# Side-chain changes in a minibinder against a Mycoplasma single-strand binding protein

Target, a single-strand binding family protein from Mycoplasma feriruminatoris: MNSITLIGQIQGNARLIDTSKDKTINFYEFILKVPRENHIKGEQEYDYFVIKHMINVLQEKFNLYDKTTIVVQGTIESHLFDDNIRSAEYDVWVEKIIYLTTRKTTQ

Starting design, a 78-residue minibinder: GVEEEGREFLASLRAQGITNPSAISQLAYERFKNKSIPELEKLIAVMAEYQKDPKYADRAEVVGNMLARLLFEAQKRQ

Predicted complex (target, then binder):
Amino acid sequence: MNSITLIGQIQGNARLIDTSKDKTINFYEFILKVPRENHIKGEQEYDYFVIKHMINVLQEKFNLYDKTTIVVQGTIESHLFDDNIRSAEYDVWVEKIIYLTTRKTTQ
Amino acid sequence: GVEEEGREFLASLRAQGITNPSAISQLAYERFKNKSIPELEKLIAVMAEYQKDPKYADRAEVVGNMLARLLFEAQKRQ
Repeated sequence: MNSITLIGQIQGNARLIDTSKDKTINFYEFILKVPRENHIKGEQEYDYFVIKHMINVLQEKFNLYDKTTIVVQGTIESHLFDDNIRSAEYDVWVEKIIYLTTRKTTQ
Repeated sequence: GVEEEGREFLASLRAQGITNPSAISQLAYERFKNKSIPELEKLIAVMAEYQKDPKYADRAEVVGNMLARLLFEAQKRQ
């Protein structure tokens, strides 16, 4: 078991990348822009995390808009490449989101 | 039925004071990973109902999110 907590701002509206056969589950992917605590003088650095979230339409309305500040509580999963034992990709899956801003910026 | 199993699972998590999302998610995975597509659909409906009850809302959200992943993957394997 692992646990990850990220606080940051959504960069670009979440993209619908797939739906279940019965269309009750929407699979979203978005970028979370997280300020890095380790500063070099005069520059703010950011980490960019690709976040995956499956939303059942009965449980949650879509609210993953550009510039929304959220807390993601989730898990990280790794995938080894078939041909490369020293390289992995990582997926961040949402277990719970806390919205810290609740309005979409008009523009 | 499976709906009662879902309610009992939520009640057990509350009774044991389990609040950590990763723990809830892992327990839900182990409990429900072998359920059929119709069973997963019923469980999701239960979680959507209990998400409206303040006593269970946070736990039901997390369980529902794991069930959505299980259902999506089960339908993909057909």

The site consists mostly of target strands and their adjoining loops. Binder helix 4 lies across a hydrophobic patch formed by target Ile25, Phe27, Met54 and Trp93, and reaches the target's charged Glu77, Glu95 and Lys96. Helix 2 meets the target's N terminus, Gln73 and Glu95, while helix 3 runs past target Asp22, Asn56, Leu58 and Gln59.

All structures and binding outcomes here come from prediction, not measurement. Each mutant is compared with the reference, the best design up to that point, which is initially the starting design.

## Leucine in place of Phe72

With leucine in place of binder Phe72, predicted affinity is lower. The phenylalanine projects from helix 4 and lies against target Asp18, Thr19, Ser20, Ile25, Phe27 and Met54. Leucine is hydrophobic but smaller, and probably cannot cover the same surface. The mutant has no reliably modelled position on the target, so its contacts are unknown.

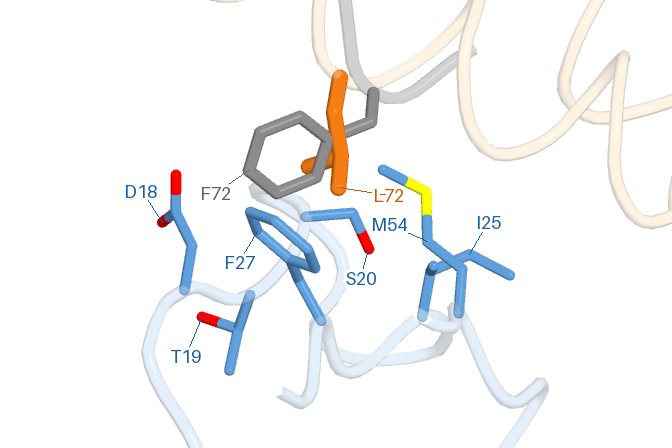
Leucine (orange) in place of binder Phe72 (gray), with target Asp18, Thr19, Ser20, Ile25, Phe27 and Met54 in blue. Here and below, any dashes link polar atoms that lie close in one sampled model; the description keeps to bonds found in a majority of the models.

## Isoleucine in place of Phe72

Isoleucine in place of Phe72 also lowers predicted affinity, and the binder's placement is again uncertain. Isoleucine branches close to the backbone and lacks the reach and flat face of the ring, suggesting that hydrophobicity alone does not satisfy this patch.

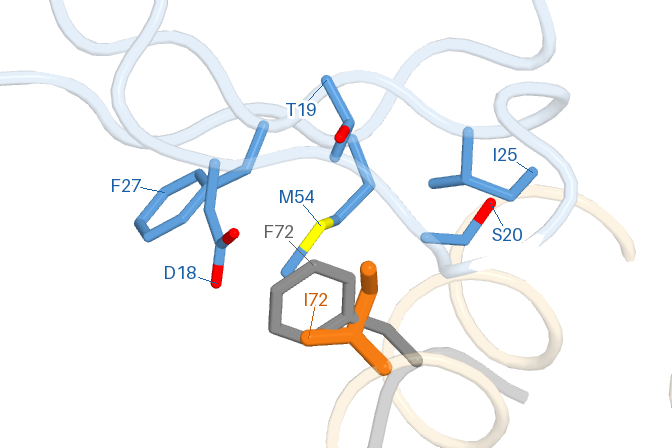
Isoleucine in place of binder Phe72, beside target residues including Ile25, Phe27 and Met54.

## Leucine in place of Arg69

Predicted affinity is lower with leucine in place of Arg69. In the reference, this helix 4 arginine rests on target Met54 and Trp93 and forms a salt bridge with target Glu77. The mutant yields no dependable complex, but leucine cannot pair with a carboxylate, which may account for the drop.

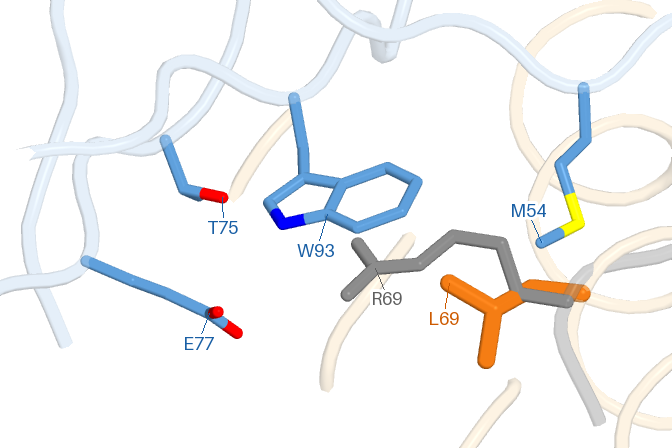
Leucine in place of binder Arg69, with target Met54, Thr75, Glu77 and Trp93.

## Arginine in place of Val62

Arginine in place of Val62 gives a much lower predicted affinity. The valine, on helix 4, sits against target Glu95. Although arginine could in principle pair with that glutamate, no convincing arrangement of the two proteins emerges. The long side chain may be too large for the space that valine occupies.

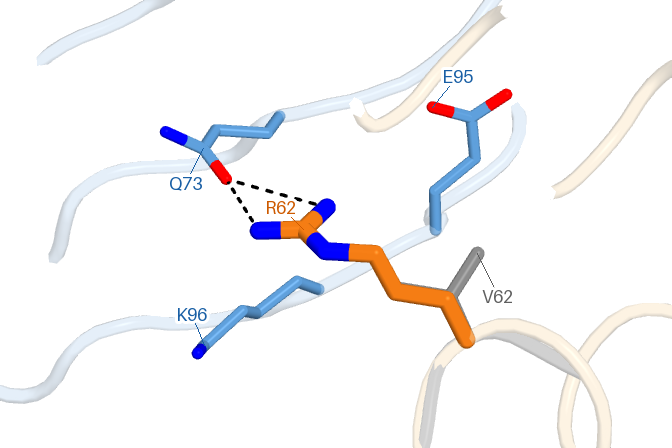
Arginine in place of binder Val62, with target Gln73, Glu95 and Lys96.

## Glycine in place of Arg69

The mutant with glycine in place of Arg69 has lower predicted affinity and cannot be placed on the target with confidence. Glycine offers no side chain to target Met54, Trp93 or Glu77, and it tends to destabilize helices. Since leucine also falls short, arginine's length and charge probably both contribute.

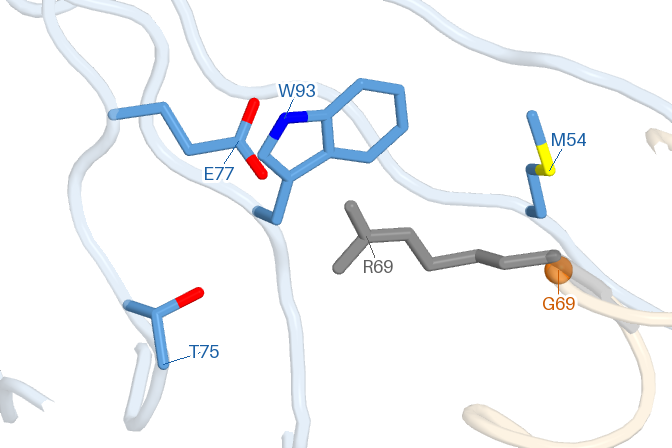
Glycine in place of binder Arg69, near target Met54, Thr75, Glu77 and Trp93.

## Asparagine in place of Gln51

Asparagine in place of Gln51 leaves predicted affinity about the same. The glutamine, on helix 3, forms a hydrogen bond with target Gln59, whereas asparagine, one methylene shorter, only grazes it. That bond therefore seems to contribute little, as is common for polar groups that can bond to water instead. Gln51 stays.

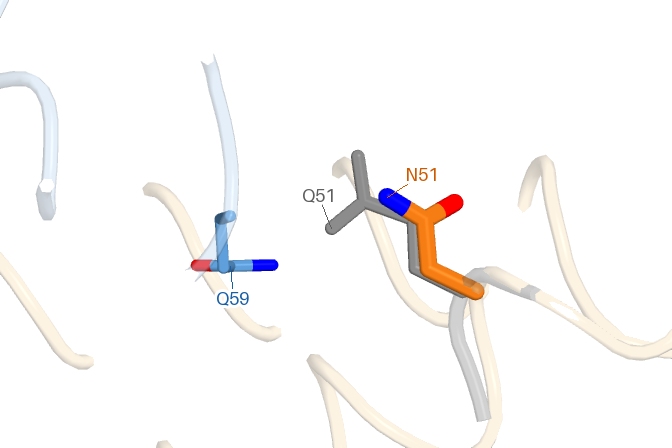
Asparagine in place of binder Gln51, with target Gln59.

## Tyrosine in place of Leu71

With tyrosine in place of Leu71, predicted affinity is lower. The helix 4 leucine contacts target Ile25. Tyrosine keeps that contact and adds packing and a hydrogen bond with target Asp22, while binder Lys76 gains a salt bridge to target Asp18.

However, binder Ile44, Ala48 and Phe72 lose their packing against target Asn56, Leu58 and Ile25, respectively. The larger ring appears to shift the binder, giving up more in fit than the new polar contacts return.

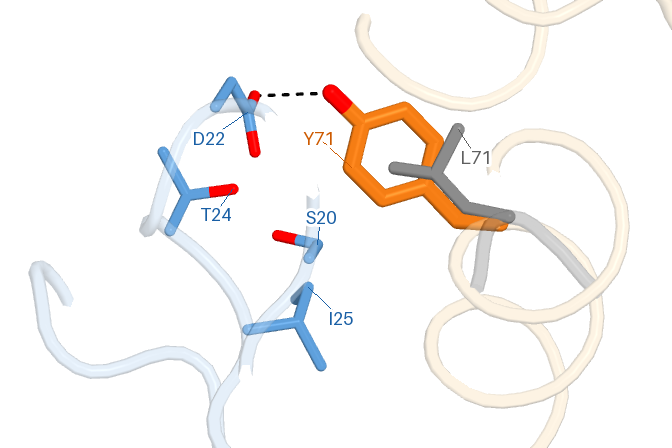
Tyrosine in place of binder Leu71, with target Ser20, Asp22, Thr24 and Ile25.

## Arginine in place of Phe72

Predicted affinity is far lower with arginine in place of Phe72, and no trustworthy binding geometry results. The change brings a charge to the position facing target Ile25, Phe27 and Met54. The cost of burying it there probably outweighs any attraction to target Asp18.

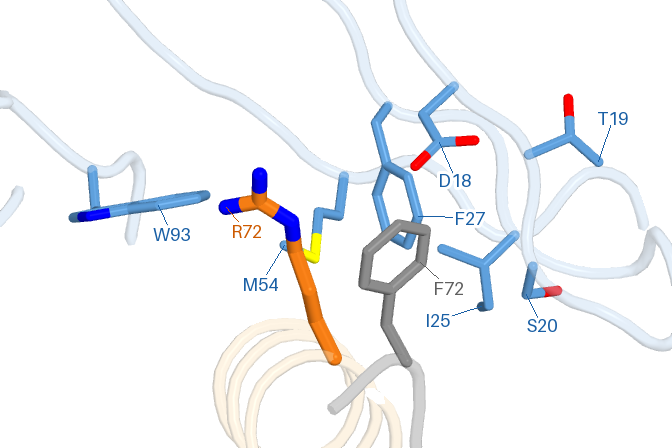
Arginine in place of binder Phe72, among target residues including Asp18, Ile25, Phe27, Met54 and Trp93.

## Glutamate in place of Ala23

Glutamate in place of Ala23 makes predicted affinity much higher. The contacts do not explain the gain, since both side chains at this helix 2 position merely brush target Met1. The mutant replaces the starting design as the reference, and Glu23 is carried forward.

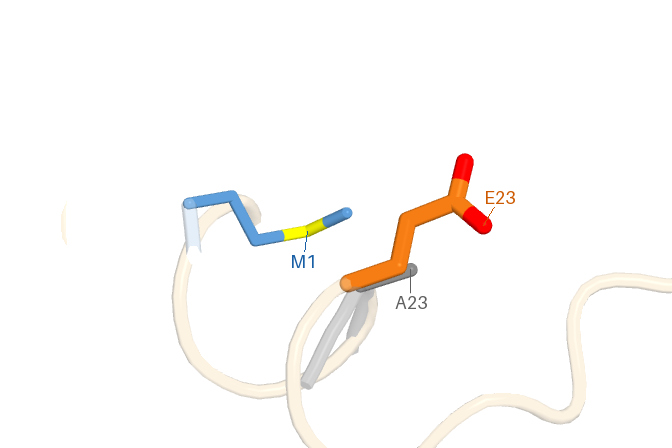
Glutamate in place of binder Ala23, with target Met1.

## Phenylalanine in place of Glu61

Against the new reference, phenylalanine in place of Glu61 has a much lower predicted affinity. The glutamate, on helix 4, lies along target Lys96 and forms a hydrogen bond with the backbone of target Ile97. A phenyl ring cannot make that bond, a plausible cause of the loss, although the mutant complex is too uncertain to inspect.

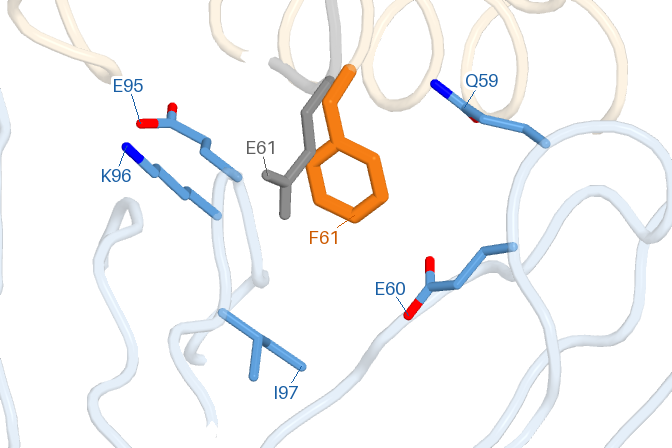
Phenylalanine in place of binder Glu61, with target Gln59, Glu60, Glu95, Lys96 and Ile97.

## Methionine in place of Phe72

Methionine in place of Phe72 lowers predicted affinity. It preserves the contacts with target Asp18, Thr19, Ser20, Ile25 and Met54, but not the one with target Phe27. Elsewhere, binder Gln51 gains packing against target Gln59, and binder Gln75 leans on target Lys21 and bonds to its backbone. Binder Ile44, Ala48 and Asp58 lose their packing against target Asn56, Leu58 and Lys96, respectively.

A flexible chain thus covers much of the patch, but the aromatic ring seems better at reaching target Phe27 and seating the rest of the binder.

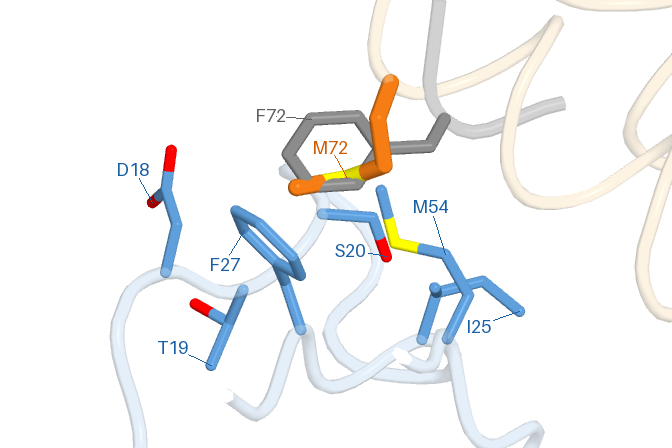
Methionine in place of binder Phe72, with target Asp18, Thr19, Ser20, Ile25, Phe27 and Met54.

## Arginine in place of Phe72

When arginine in place of Phe72 is combined with Glu23, predicted affinity is again far lower than that of the reference. The binder still finds no well-defined position. Whatever Glu23 contributes, it does not appear to offset exchanging the ring for a charge at the hydrophobic patch.

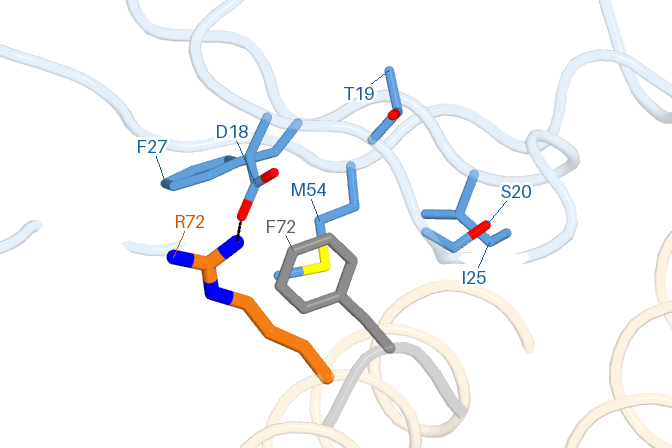
Arginine in place of binder Phe72, beside target Asp18, Thr19, Ser20, Ile25, Phe27 and Met54.

## Lysine in place of Met66

Predicted affinity is higher with lysine in place of Met66. Neither residue at this helix 4 position touches the target consistently, so the effect is presumably indirect. In the mutant, binder Pro21 packs against target Lys96, binder Glu61 forms a salt bridge with the same lysine, and the backbone of binder Ala60 forms a hydrogen bond with target Gln59. These gains may reflect a small adjustment in how the helices sit. The reference now carries Glu23 and Lys66.

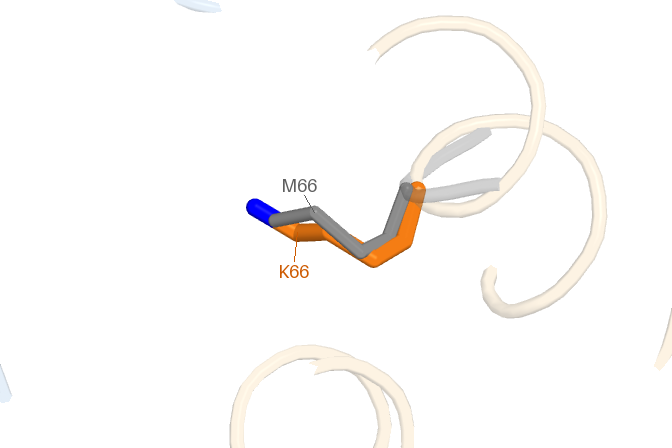
Lysine in place of binder Met66, with no target residue near enough to be shown.

## Histidine in place of Glu41

Histidine in place of Glu41 gives higher predicted affinity. The glutamate, on helix 3, holds a negative charge close to target Asp22. Histidine instead forms a hydrogen bond with that aspartate and rests against target Thr24, so a likely repulsion becomes a favorable contact.

Binder Gln75 also gains packing against target Asp22 and a hydrogen bond to its backbone, and the backbone of binder Met47 bonds to target Gln59. The salt bridge between binder Glu61 and target Lys96 is lost. His41 joins Glu23 and Lys66 in the reference.

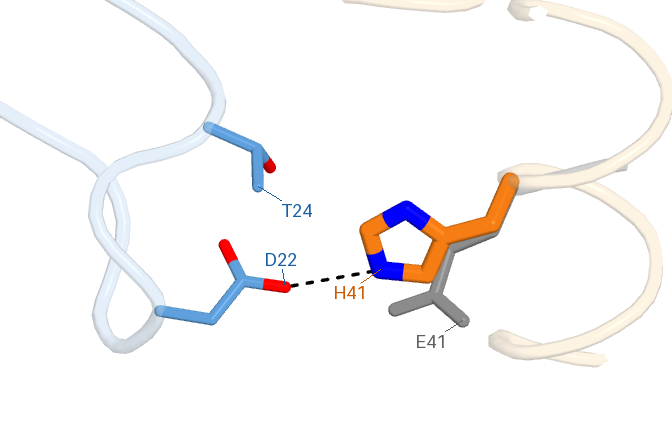
Histidine in place of binder Glu41, with target Asp22 and Thr24.

## Histidine in place of Glu61

With histidine in place of Glu61, predicted affinity is much lower. Histidine forms a hydrogen bond with target Glu60 but gives up the glutamate's contacts with target Lys96 and the backbone of target Ile97. Binder Asp58 and Val62 also lose their packing against target Lys96 and Glu95, respectively. At target Gln59, the bond from binder Met47 disappears, and binder Gln51 gains one to the backbone.

Together with the phenylalanine mutant, this suggests that Glu61 holds the start of helix 4 against the target strand spanning Glu95 to Ile97.

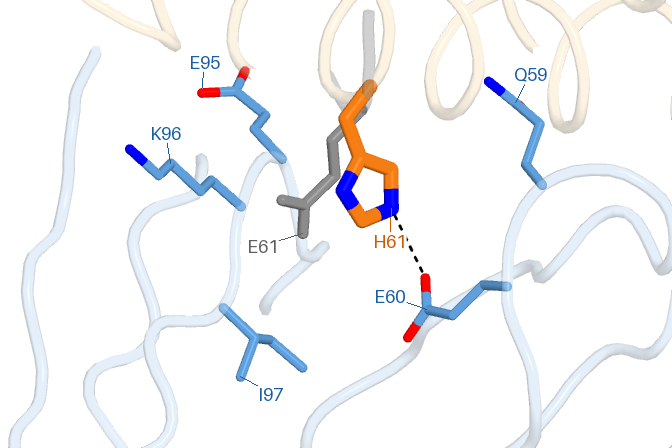
Histidine in place of binder Glu61, near target Gln59, Glu60, Glu95, Lys96 and Ile97.

## Leucine in place of Gln26

Predicted affinity is essentially unchanged with leucine in place of Gln26. The helix 2 glutamine makes only marginal contact with target Met1, whereas leucine packs against it. Chain termini are often mobile, which may be why the added contact brings no clear benefit. The reference keeps Gln26.

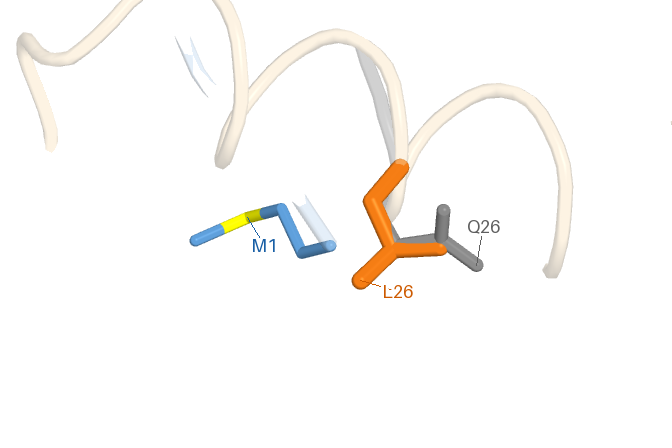
Leucine in place of binder Gln26, with target Met1.

## Leucine in place of Lys76

Leucine in place of Lys76 roughly matches the reference in predicted affinity. Near the end of helix 4, both side chains only skim target Lys21, so the charge at this position appears to matter little. The change is not retained.

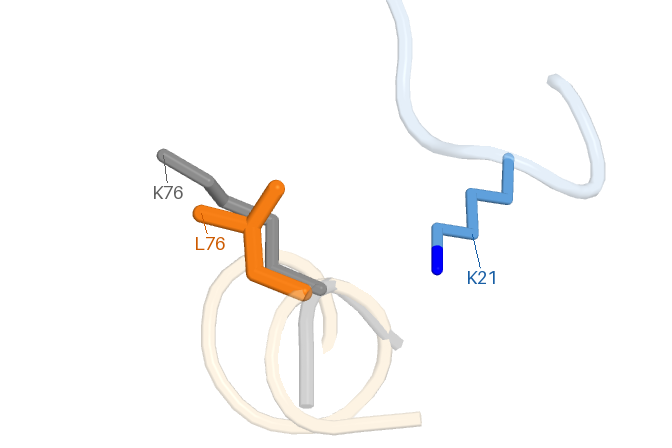
Leucine in place of binder Lys76, with target Lys21.

## The resulting design

The best design carries glutamate in place of Ala23, histidine in place of Glu41 and lysine in place of Met66. Its predicted affinity is much higher than that of the starting design, and its interface is modelled with confidence.

Final sequence: GVEEEGREFLASLRAQGITNPSEISQLAYERFKNKSIPELHKLIAVMAEYQKDPKYADRAEVVGNKLARLLFEAQKRQ

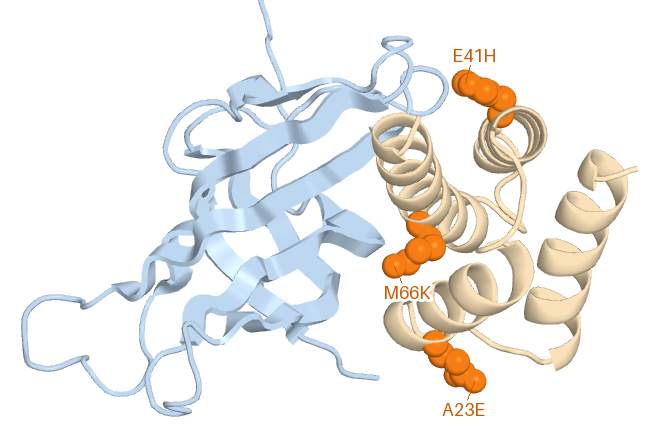
The whole final complex, with the target in pale blue, the binder in pale orange and the side chains that differ from the start as orange spheres.

## What the target asks of a binder

The predictions favor an interface carried by binder helix 4. Position 72 does best with phenylalanine against target Ile25, Phe27 and Met54, and position 69 with an arginine that spans target Met54 and Trp93 and pairs with target Glu77. Position 61 favors a glutamate that bonds to the backbone of target Ile97. Valine at 62 and leucine at 71 fare better than the larger residues tried there. On helix 2, Ser22 bonds to target Asn2, Ser3 and Glu95 in both the starting and final models, although no mutant tests its importance.

Around this core, the predictions favor a hydrogen-bonding histidine over an acid at binder position 41, next to target Asp22. They also favor glutamate at 23 and lysine at 66, neither of which makes substantial contact with the target. Binder positions 26, 51 and 76 tolerate the changes tried.

The changes to avoid, by the same predictions, are an aliphatic or especially a positively charged residue at 72, a short uncharged one at 69, a ring at 61, and a bulky polar side chain at 62 or 71. A new hydrogen bond does not appear to raise predicted affinity when it comes at the cost of packing elsewhere in the site.